The target was thiamine-phosphate pyrophosphorylase from Arenibacter.

Target sequence: MNLPGYALKLDLKKMEQENSTSDKARIIADLDWNIKIWKTDLQFIEEEITFIERLLKSNAFNTNTPNLFERLQNYGSRIASLTSGCQEIKKDIYTFLRDLEFIGENTHSSVLVAENKRLDKLKAEVKECLVNFKHLKAEIFHYADGVLKMYSKVEK

Starting binder sequence: MSEKFKELKKLFKKAVKGNPTAAVLKILQPALELADDNPEGYEMIIYFLRAMNDRDRDSDDDDE

Computed backbone of the complex, before any changes:
Amino acid sequence: MNLPGYALKLDLKKMEQENSTSDKARIIADLDWNIKIWKTDLQFIEEEITFIERLLKSNAFNTNTPNLFERLQNYGSRIASLTSGCQEIKKDIYTFLRDLEFIGENTHSSVLVAENKRLDKLKAEVKECLVNFKHLKAEIFHYADGVLKMYSKVEK
Amino acid sequence: MSEKFKELKKLFKKAVKGNPTAAVLKILQPALELADDNPEGYEMIIYFLRAMNDRDRDSDDDDE
């Protein structure tokens, strides 16, 4: 499946060539819709991070498992970086939505080209965030499965 | 406590089949909060981790 913003990029280029007031309104509505989808994606990441942080704080991760401290420190650092990046993306989306409201009525077509480039940048940032989180999540879930399995066998 | 985990297991098994991981995790969150006090909580979390690992592996190959 393709990212939502991929199709929107093509639509914005087409509207640049048409330069019409009704086309501006459609571009803004389409951008607003895609940005709302991305906010949902980022919210899911935050909820999964909340679970991961609680999982890694459970008593199973307080044992003498080899290299446990170093592993948990590495995961914590990578979660913090990912969380910070997601917060910056959310700020960028909010600012973009706000800016779109101010430019919708009397906007020159060259401004719409610039907004399309801004959308392409956000698309790339959201994709990178989702991919980085997917990989980190897979690492943590594999590691946690092993730790919890050992903890369960020892029975505290 | 045990009845709460039985309810969570039932809801979890149904949710895994097509919901985003974040939605499934909301069902599991009470189990995680109780896990230090109850071995069934840890077993449910282990089951979840394996189910998610299997689901992620299969979705790479079988998604439409």

All structures and outcomes here were computed, so each verdict reflects a predicted interface and not a laboratory measurement.

The first candidate, A22R/Q29N, altered the binder's second helix, where A22 rested on the target's F44 and Q29 grazed its T50 and R54. The pair was expected to leave binding about as it was. R22 formed a salt bridge with the target's E47 and N29 hydrogen-bonded to its R54, but the binder's K26 lost its own bridge to E47, so one ion pair may simply have replaced another. The starting sequence remained the working design.

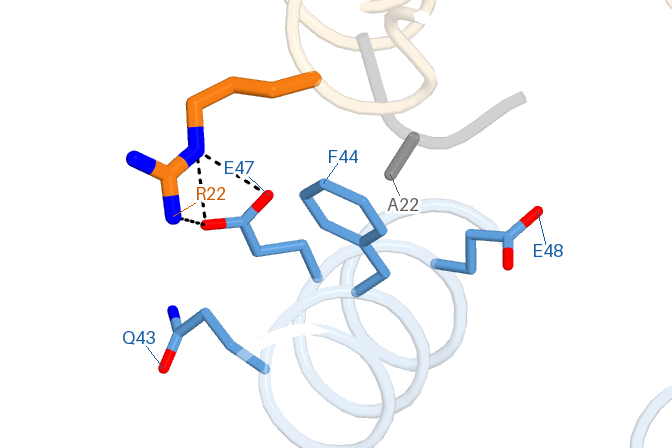
A22R beside the target's Q43, F44, E47 and E48, with the old side chain gray, the new one orange and target residues blue. Each close-up shows one of several predicted models, with close polar atoms joined by dashes; the text counts only contacts that most of the models share.

A22R/Q29S/I46A revisited those positions and added one in the third helix, where I46 lay against the target's L148 and K149. The candidate was predicted to be a far better binder and became the working design. R22 again paired with E47, and A46 touched the target's D145 as well as L148 and K149. The binder's L49 also reached the target's F51, and its N53 hydrogen-bonded to the backbone of target A138. A smaller residue at 46 may have let the helix settle closer, although its effect was not separated from the others.

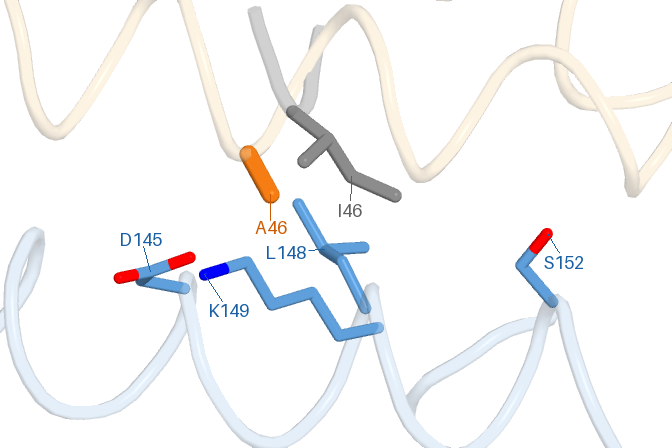
I46A with the target's D145, L148, K149 and S152.

E33D/R50F changed two salt-bridging residues: E33 paired with and lay along the target's R54, while R50 paired with its D145, close to the like charge of K149. The substitutions rendered the binder much less potent in the prediction. D33 kept the bridge without the packing, and F50 hardly reached D145. Losing an ion pair or shortening the acid could each have contributed.

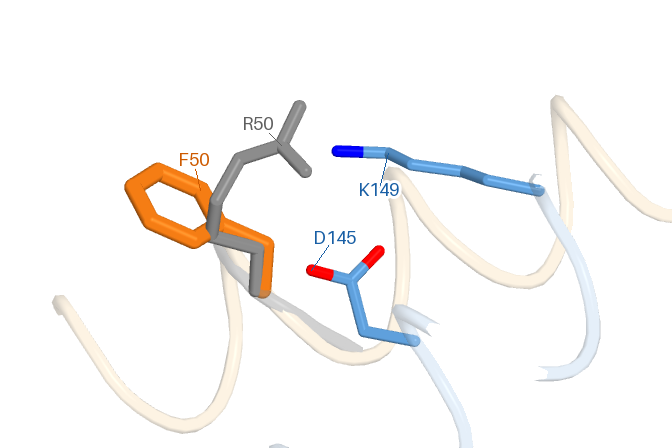
R50F with the target's D145 and K149.

E33R/E43F/D60S replaced acids that paired with the target's R54, K156 and K134, respectively. Engagement with the target likely faded sharply, and no reliable bound arrangement emerged. Removing these pairings while setting an arginine opposite R54 plausibly spoiled the charge complementarity.

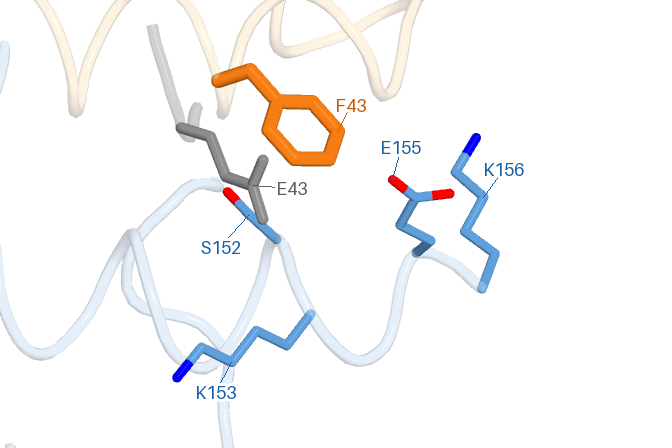
E43F with the target's S152, K153, E155 and K156.

In L25H/E43Y/M52S, the original leucine lay against the target's E47 and E48, the glutamate paired with its K156, and the methionine covered its F141. The combination was expected to weaken binding greatly. The model could not place the binder with confidence, so a loss of nonpolar surface at 25 and 52 was only one possible cause.

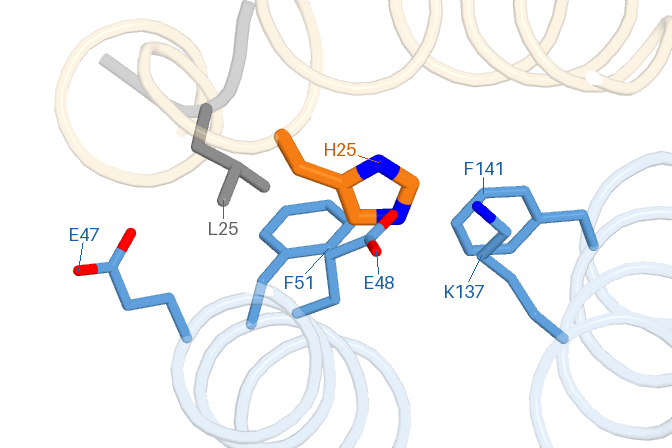
L25H, laid onto the earlier design's pose, with the target's E47, E48, F51, K137 and F141.

Y42S altered a third-helix tyrosine that rested on the target's A60, L148 and Y151. Against the working design, it was predicted to leave a far poorer binder. Serine only brushed L148, apparently too small to span the patch the ring had covered.

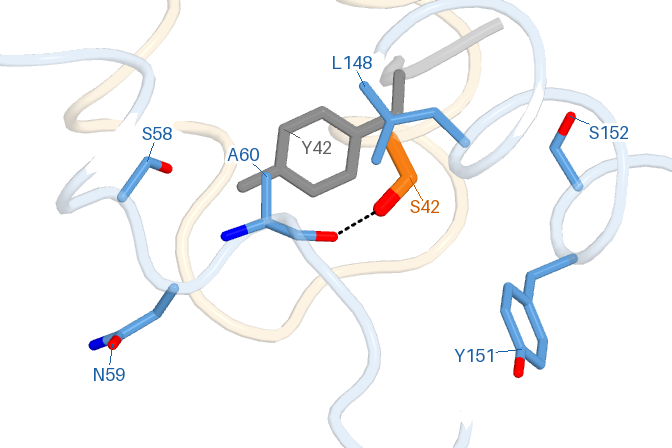
Y42S with the target's S58, N59, A60, L148, Y151 and S152.

Y42L put an aliphatic side chain in place of the same ring. It rendered the modelled binder much less potent. Leucine held on to the target's Y151 but lost A60 and L148, suggesting that hydrophobicity could not replace the reach and flat shape of tyrosine.

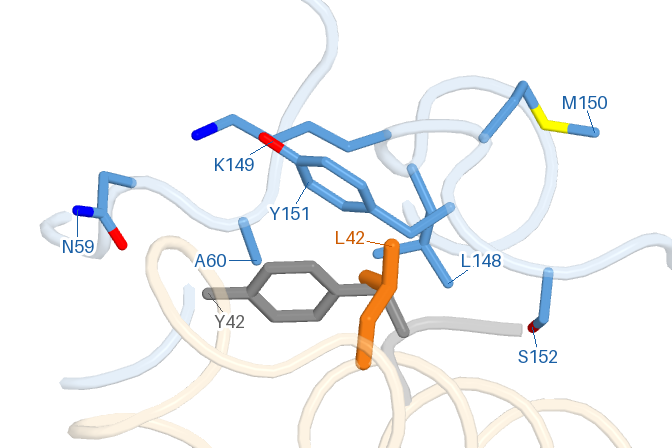
Y42L with target residues including A60, L148 and Y151.

L28W/L32W/P39I changed two second-helix leucines that met the target's F51, with L32 also touching R54 and L55. P39, in the third helix, contacted the target's E155 and made a backbone hydrogen bond to its S152. This variant's engagement likely fell steeply, and its position on the target was uncertain. Two tryptophans may have crowded F51, though the loss of proline could also have mattered.

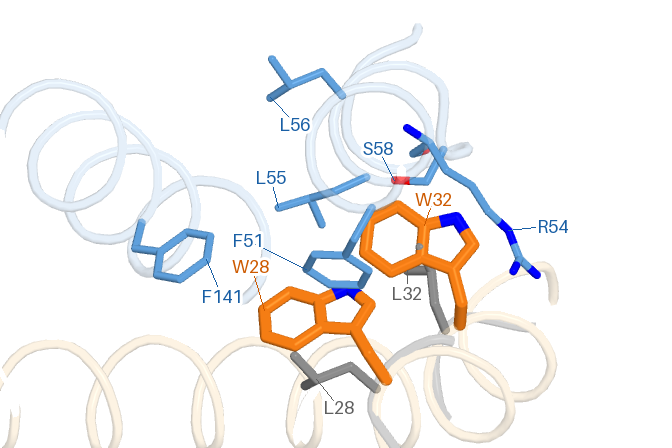
L28W and L32W, laid onto the earlier design's pose, with target residues including F51, R54 and L55.

L25Q/L28G/R50L replaced the leucine on the target's E47 and E48, a leucine on its F51, and the arginine paired with its D145. It was expected to weaken binding. Q25 hydrogen-bonded to E47, but the binder's R22 lost its bridge to that residue, and G28 and L50 made only glancing contact. The new hydrogen bond seemingly could not repay the lost packing and ion pairs.

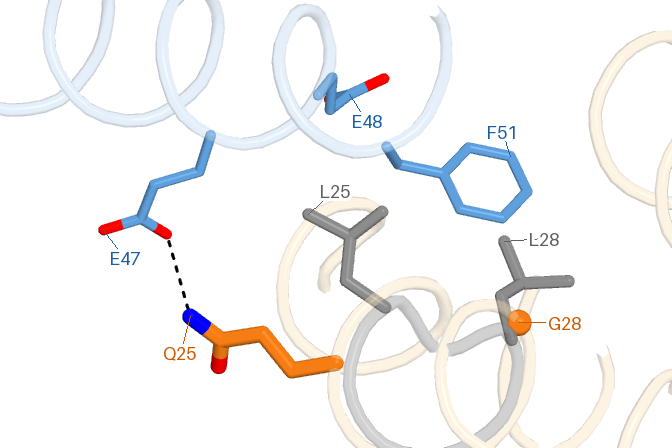
L25Q and L28G with the target's E47, E48 and F51.

A46Y enlarged the alanine facing the target's D145, L148 and K149. The result was predicted to be a far poorer binder. Tyrosine kept those neighbours and added the target's S152, yet the binder's N53 lost its hydrogen bond to A138 and its P39 left E155. Together with the earlier isoleucine, this suggested that bulk at 46 propped the helix away from contacts on either side.

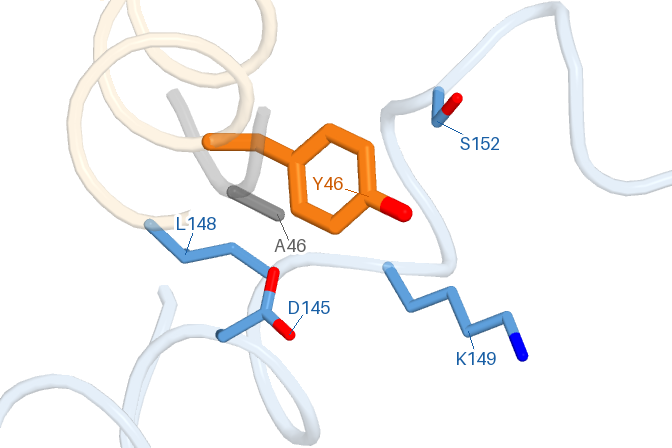
A46Y with the target's D145, L148, K149 and S152.

D36Q lay in the loop between the binder's second and third helices, where aspartate had a backbone-mediated hydrogen bond with the target's N59. It rendered the binder more potent in the prediction and entered the working design. Glutamine hydrogen-bonded to the target's S58 instead, and its longer, neutral side chain probably suited that polar loop better.

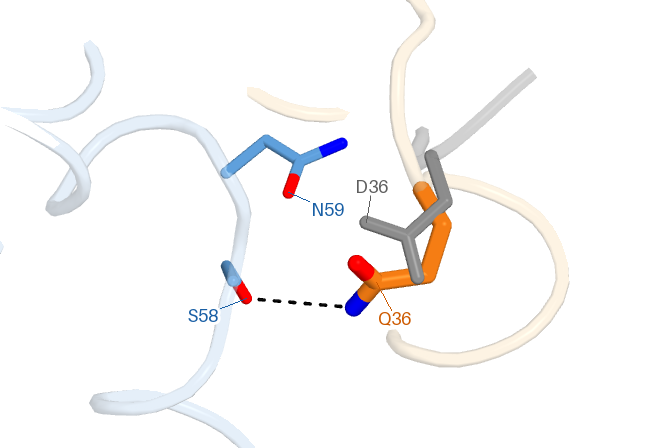
D36Q with the target's S58 and N59.

E43M replaced a third-helix glutamate that now only skimmed the target's S152. Engagement likely faded markedly. Methionine packed against the target's K149 and S152, while the binder's T21 lost touch with F44. These contacts did not readily explain so large a drop, though the acid may have complemented the nearby target lysines.

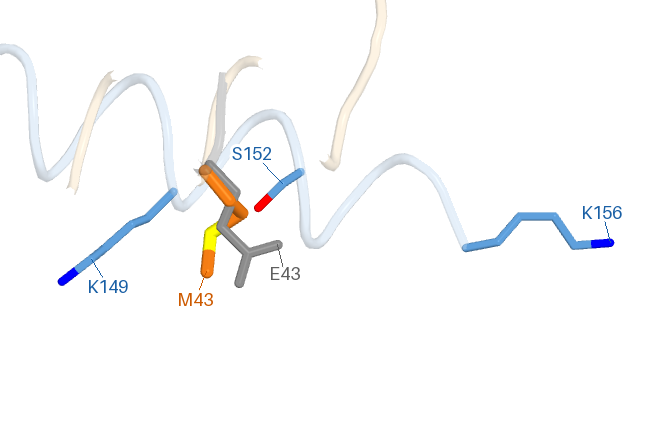
E43M with the target's K149, S152 and K156.

Y42P returned to the tyrosine, which by then touched the target's S58 as well as A60, L148 and Y151. It was expected to weaken binding severely. Proline retained only L148 and Y151, and the binder's Q36, D37 and P39 lost contacts with the target's S58, N59 and S152. Like serine and leucine, it seemed unable to link the target's loop to its helix, and it may also have strained the backbone.

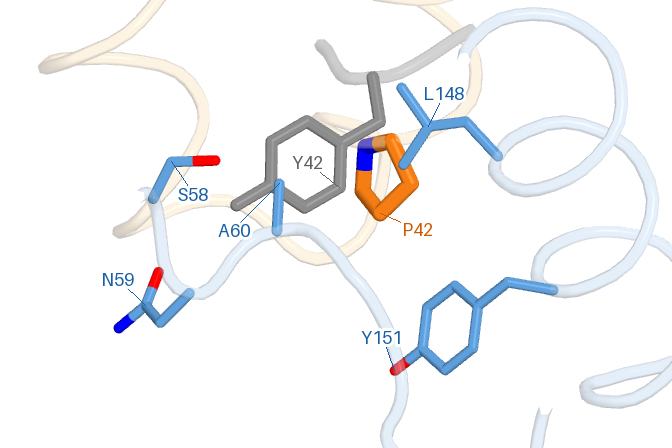
Y42P with the target's S58, N59, A60, L148 and Y151.

T21A/P39K/Y42L changed that tyrosine together with T21, which lay on the target's F44, and P39, which lay on its S152 and E155. The candidate was predicted to be a far poorer binder. A21 and K39 preserved those contacts, and K39 added the target's Y151, but L42 missed S58 and A60, and the binder's loop lost contacts at Q36 and D37. The earlier result with Y42L alone made it the leading suspect.

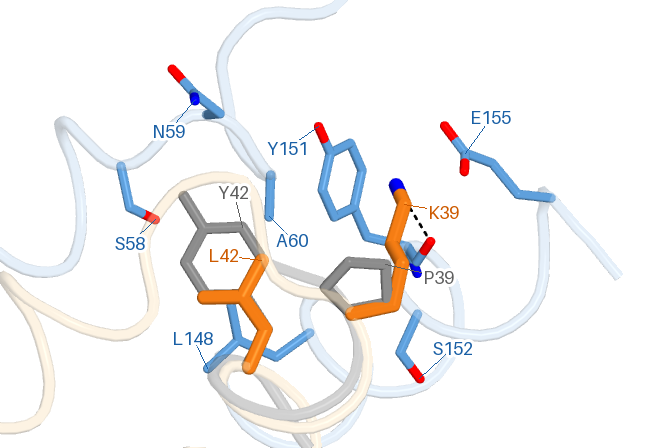
Y42L and P39K with target residues including S58, A60, L148, Y151, S152 and E155.

L28N/L32Q/L49I changed three leucines surrounding the target's F51. L32 also touched the target's R54 and L55, and L49 its L55, F141 and A144. The substitutions rendered the binder far less potent in the model, which found no dependable placement. Polar amides probably suited this nonpolar centre poorly, and the branching of isoleucine may have added to the cost.

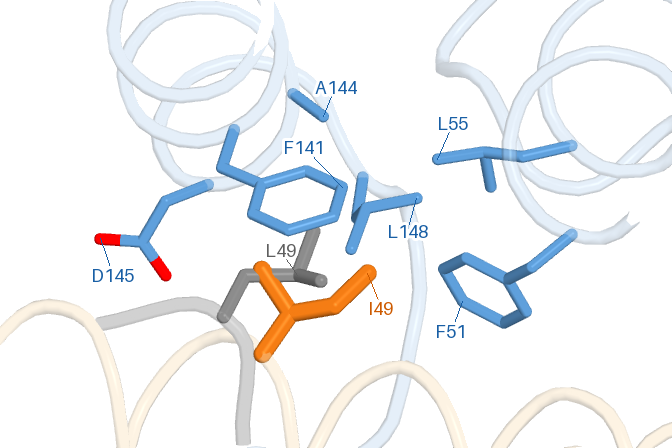
L49I with the target's F51, L55, F141, A144, D145 and L148.

N53V replaced a third-helix asparagine that touched the target's A138 and F141 and hydrogen-bonded to the A138 backbone. Engagement likely diminished greatly. Valine preserved the packing but could not supply the hydrogen bond, and distant contacts made by the binder's Q36, D37 and P39 disappeared too. The amide may therefore have helped to position the whole helix.

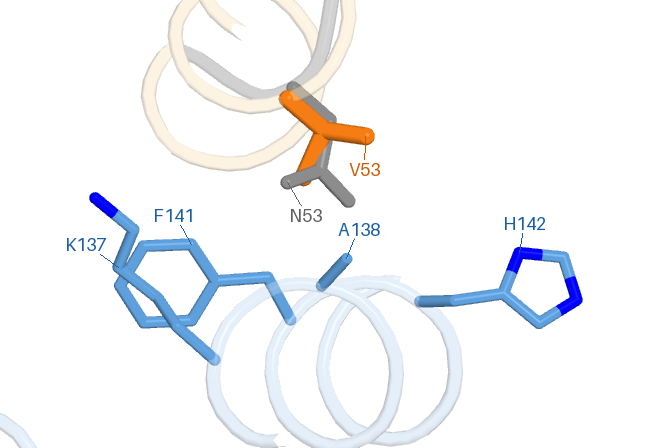
N53V with the target's K137, A138, F141 and H142.

T21D/L28M altered second-helix residues resting on the target's F44 and F51, respectively. The pair was expected to improve binding, and both were carried into the working design. Each new residue kept the same partner, while the binder's D37 lost packing on the target's N59 and its D56 lost a bridge to K137. Flexible methionine may have fitted F51 better, but the contacts did not account for the gain, and neither substitution was tried alone.

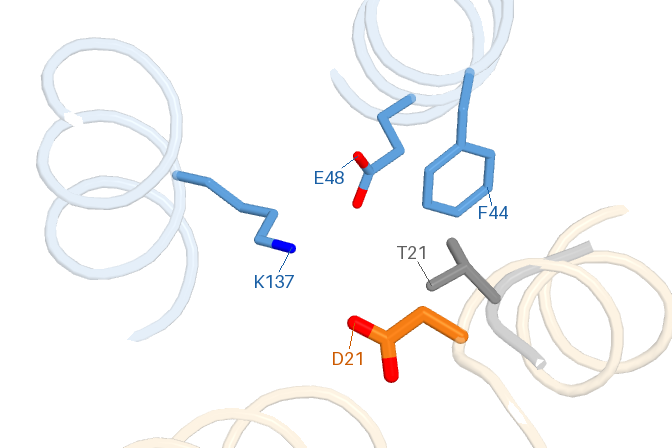
T21D with the target's F44, E48 and K137.

E33P replaced the second-helix glutamate that lay along the target's R54 and paired with it. Against the working design, it was predicted to leave a far poorer binder. Proline made no lasting target contact, and the binder's D21 and M28 lost their hold on F44 and F51. Loss of the ion pair, perhaps compounded by a distorted helix, was the likely cause.

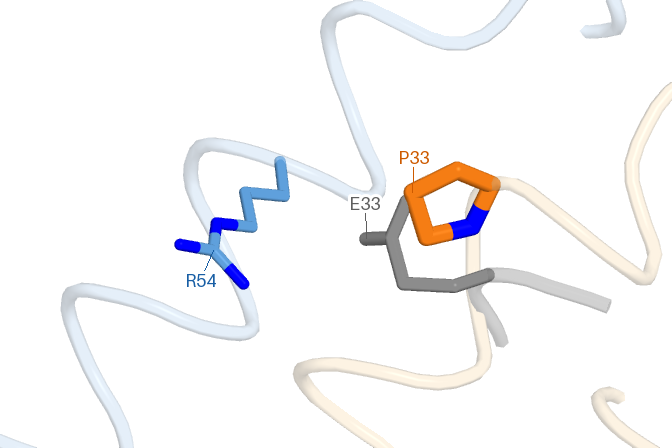
E33P with the target's R54.

The best design overall carried T21D/A22R/L28M/Q29S/D36Q/I46A. It was predicted to bind far better than the starting sequence, with a confidently modelled interface.

Final binder sequence: MSEKFKELKKLFKKAVKGNPDRAVLKIMSPALELAQDNPEGYEMIAYFLRAMNDRDRDSDDDDE

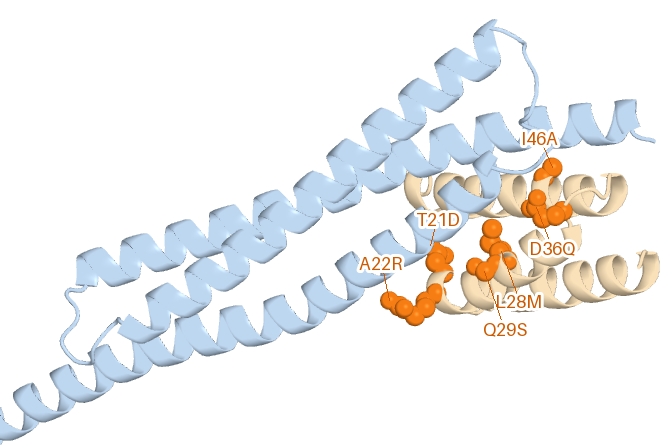
The final complex, with the target pale blue, the binder pale orange and side chains that differ from the start shown as orange spheres.

The predictions favored a nonpolar centre, with binder L25, M28, L32 and L49 around the target's F51, L49 and M52 on its F141, and I45 on its L148. Candidates that put polar residues, glycine or tryptophan into this centre fared worse, though always with several substitutions at once. Single substitutions gave firmer guidance: tyrosine at binder position 42 to span the target's S58, A60, L148 and Y151, a small residue at 46, asparagine at 53 for the A138 backbone, and glutamine at 36 for S58.

Around that centre, the predictions favored keeping glutamate at binder position 33, opposite the target's R54, and at 43, near its lysines. The ion pairs from binder R22 to target E47 and from D60 to K134, and the arginine at 50, were also retained, but were never tested alone. The changes to avoid were proline at 33 or 42, a smaller side chain at 42, bulk at 46, and hydrophobic replacements at 43 or 53, even where they preserved or added local packing.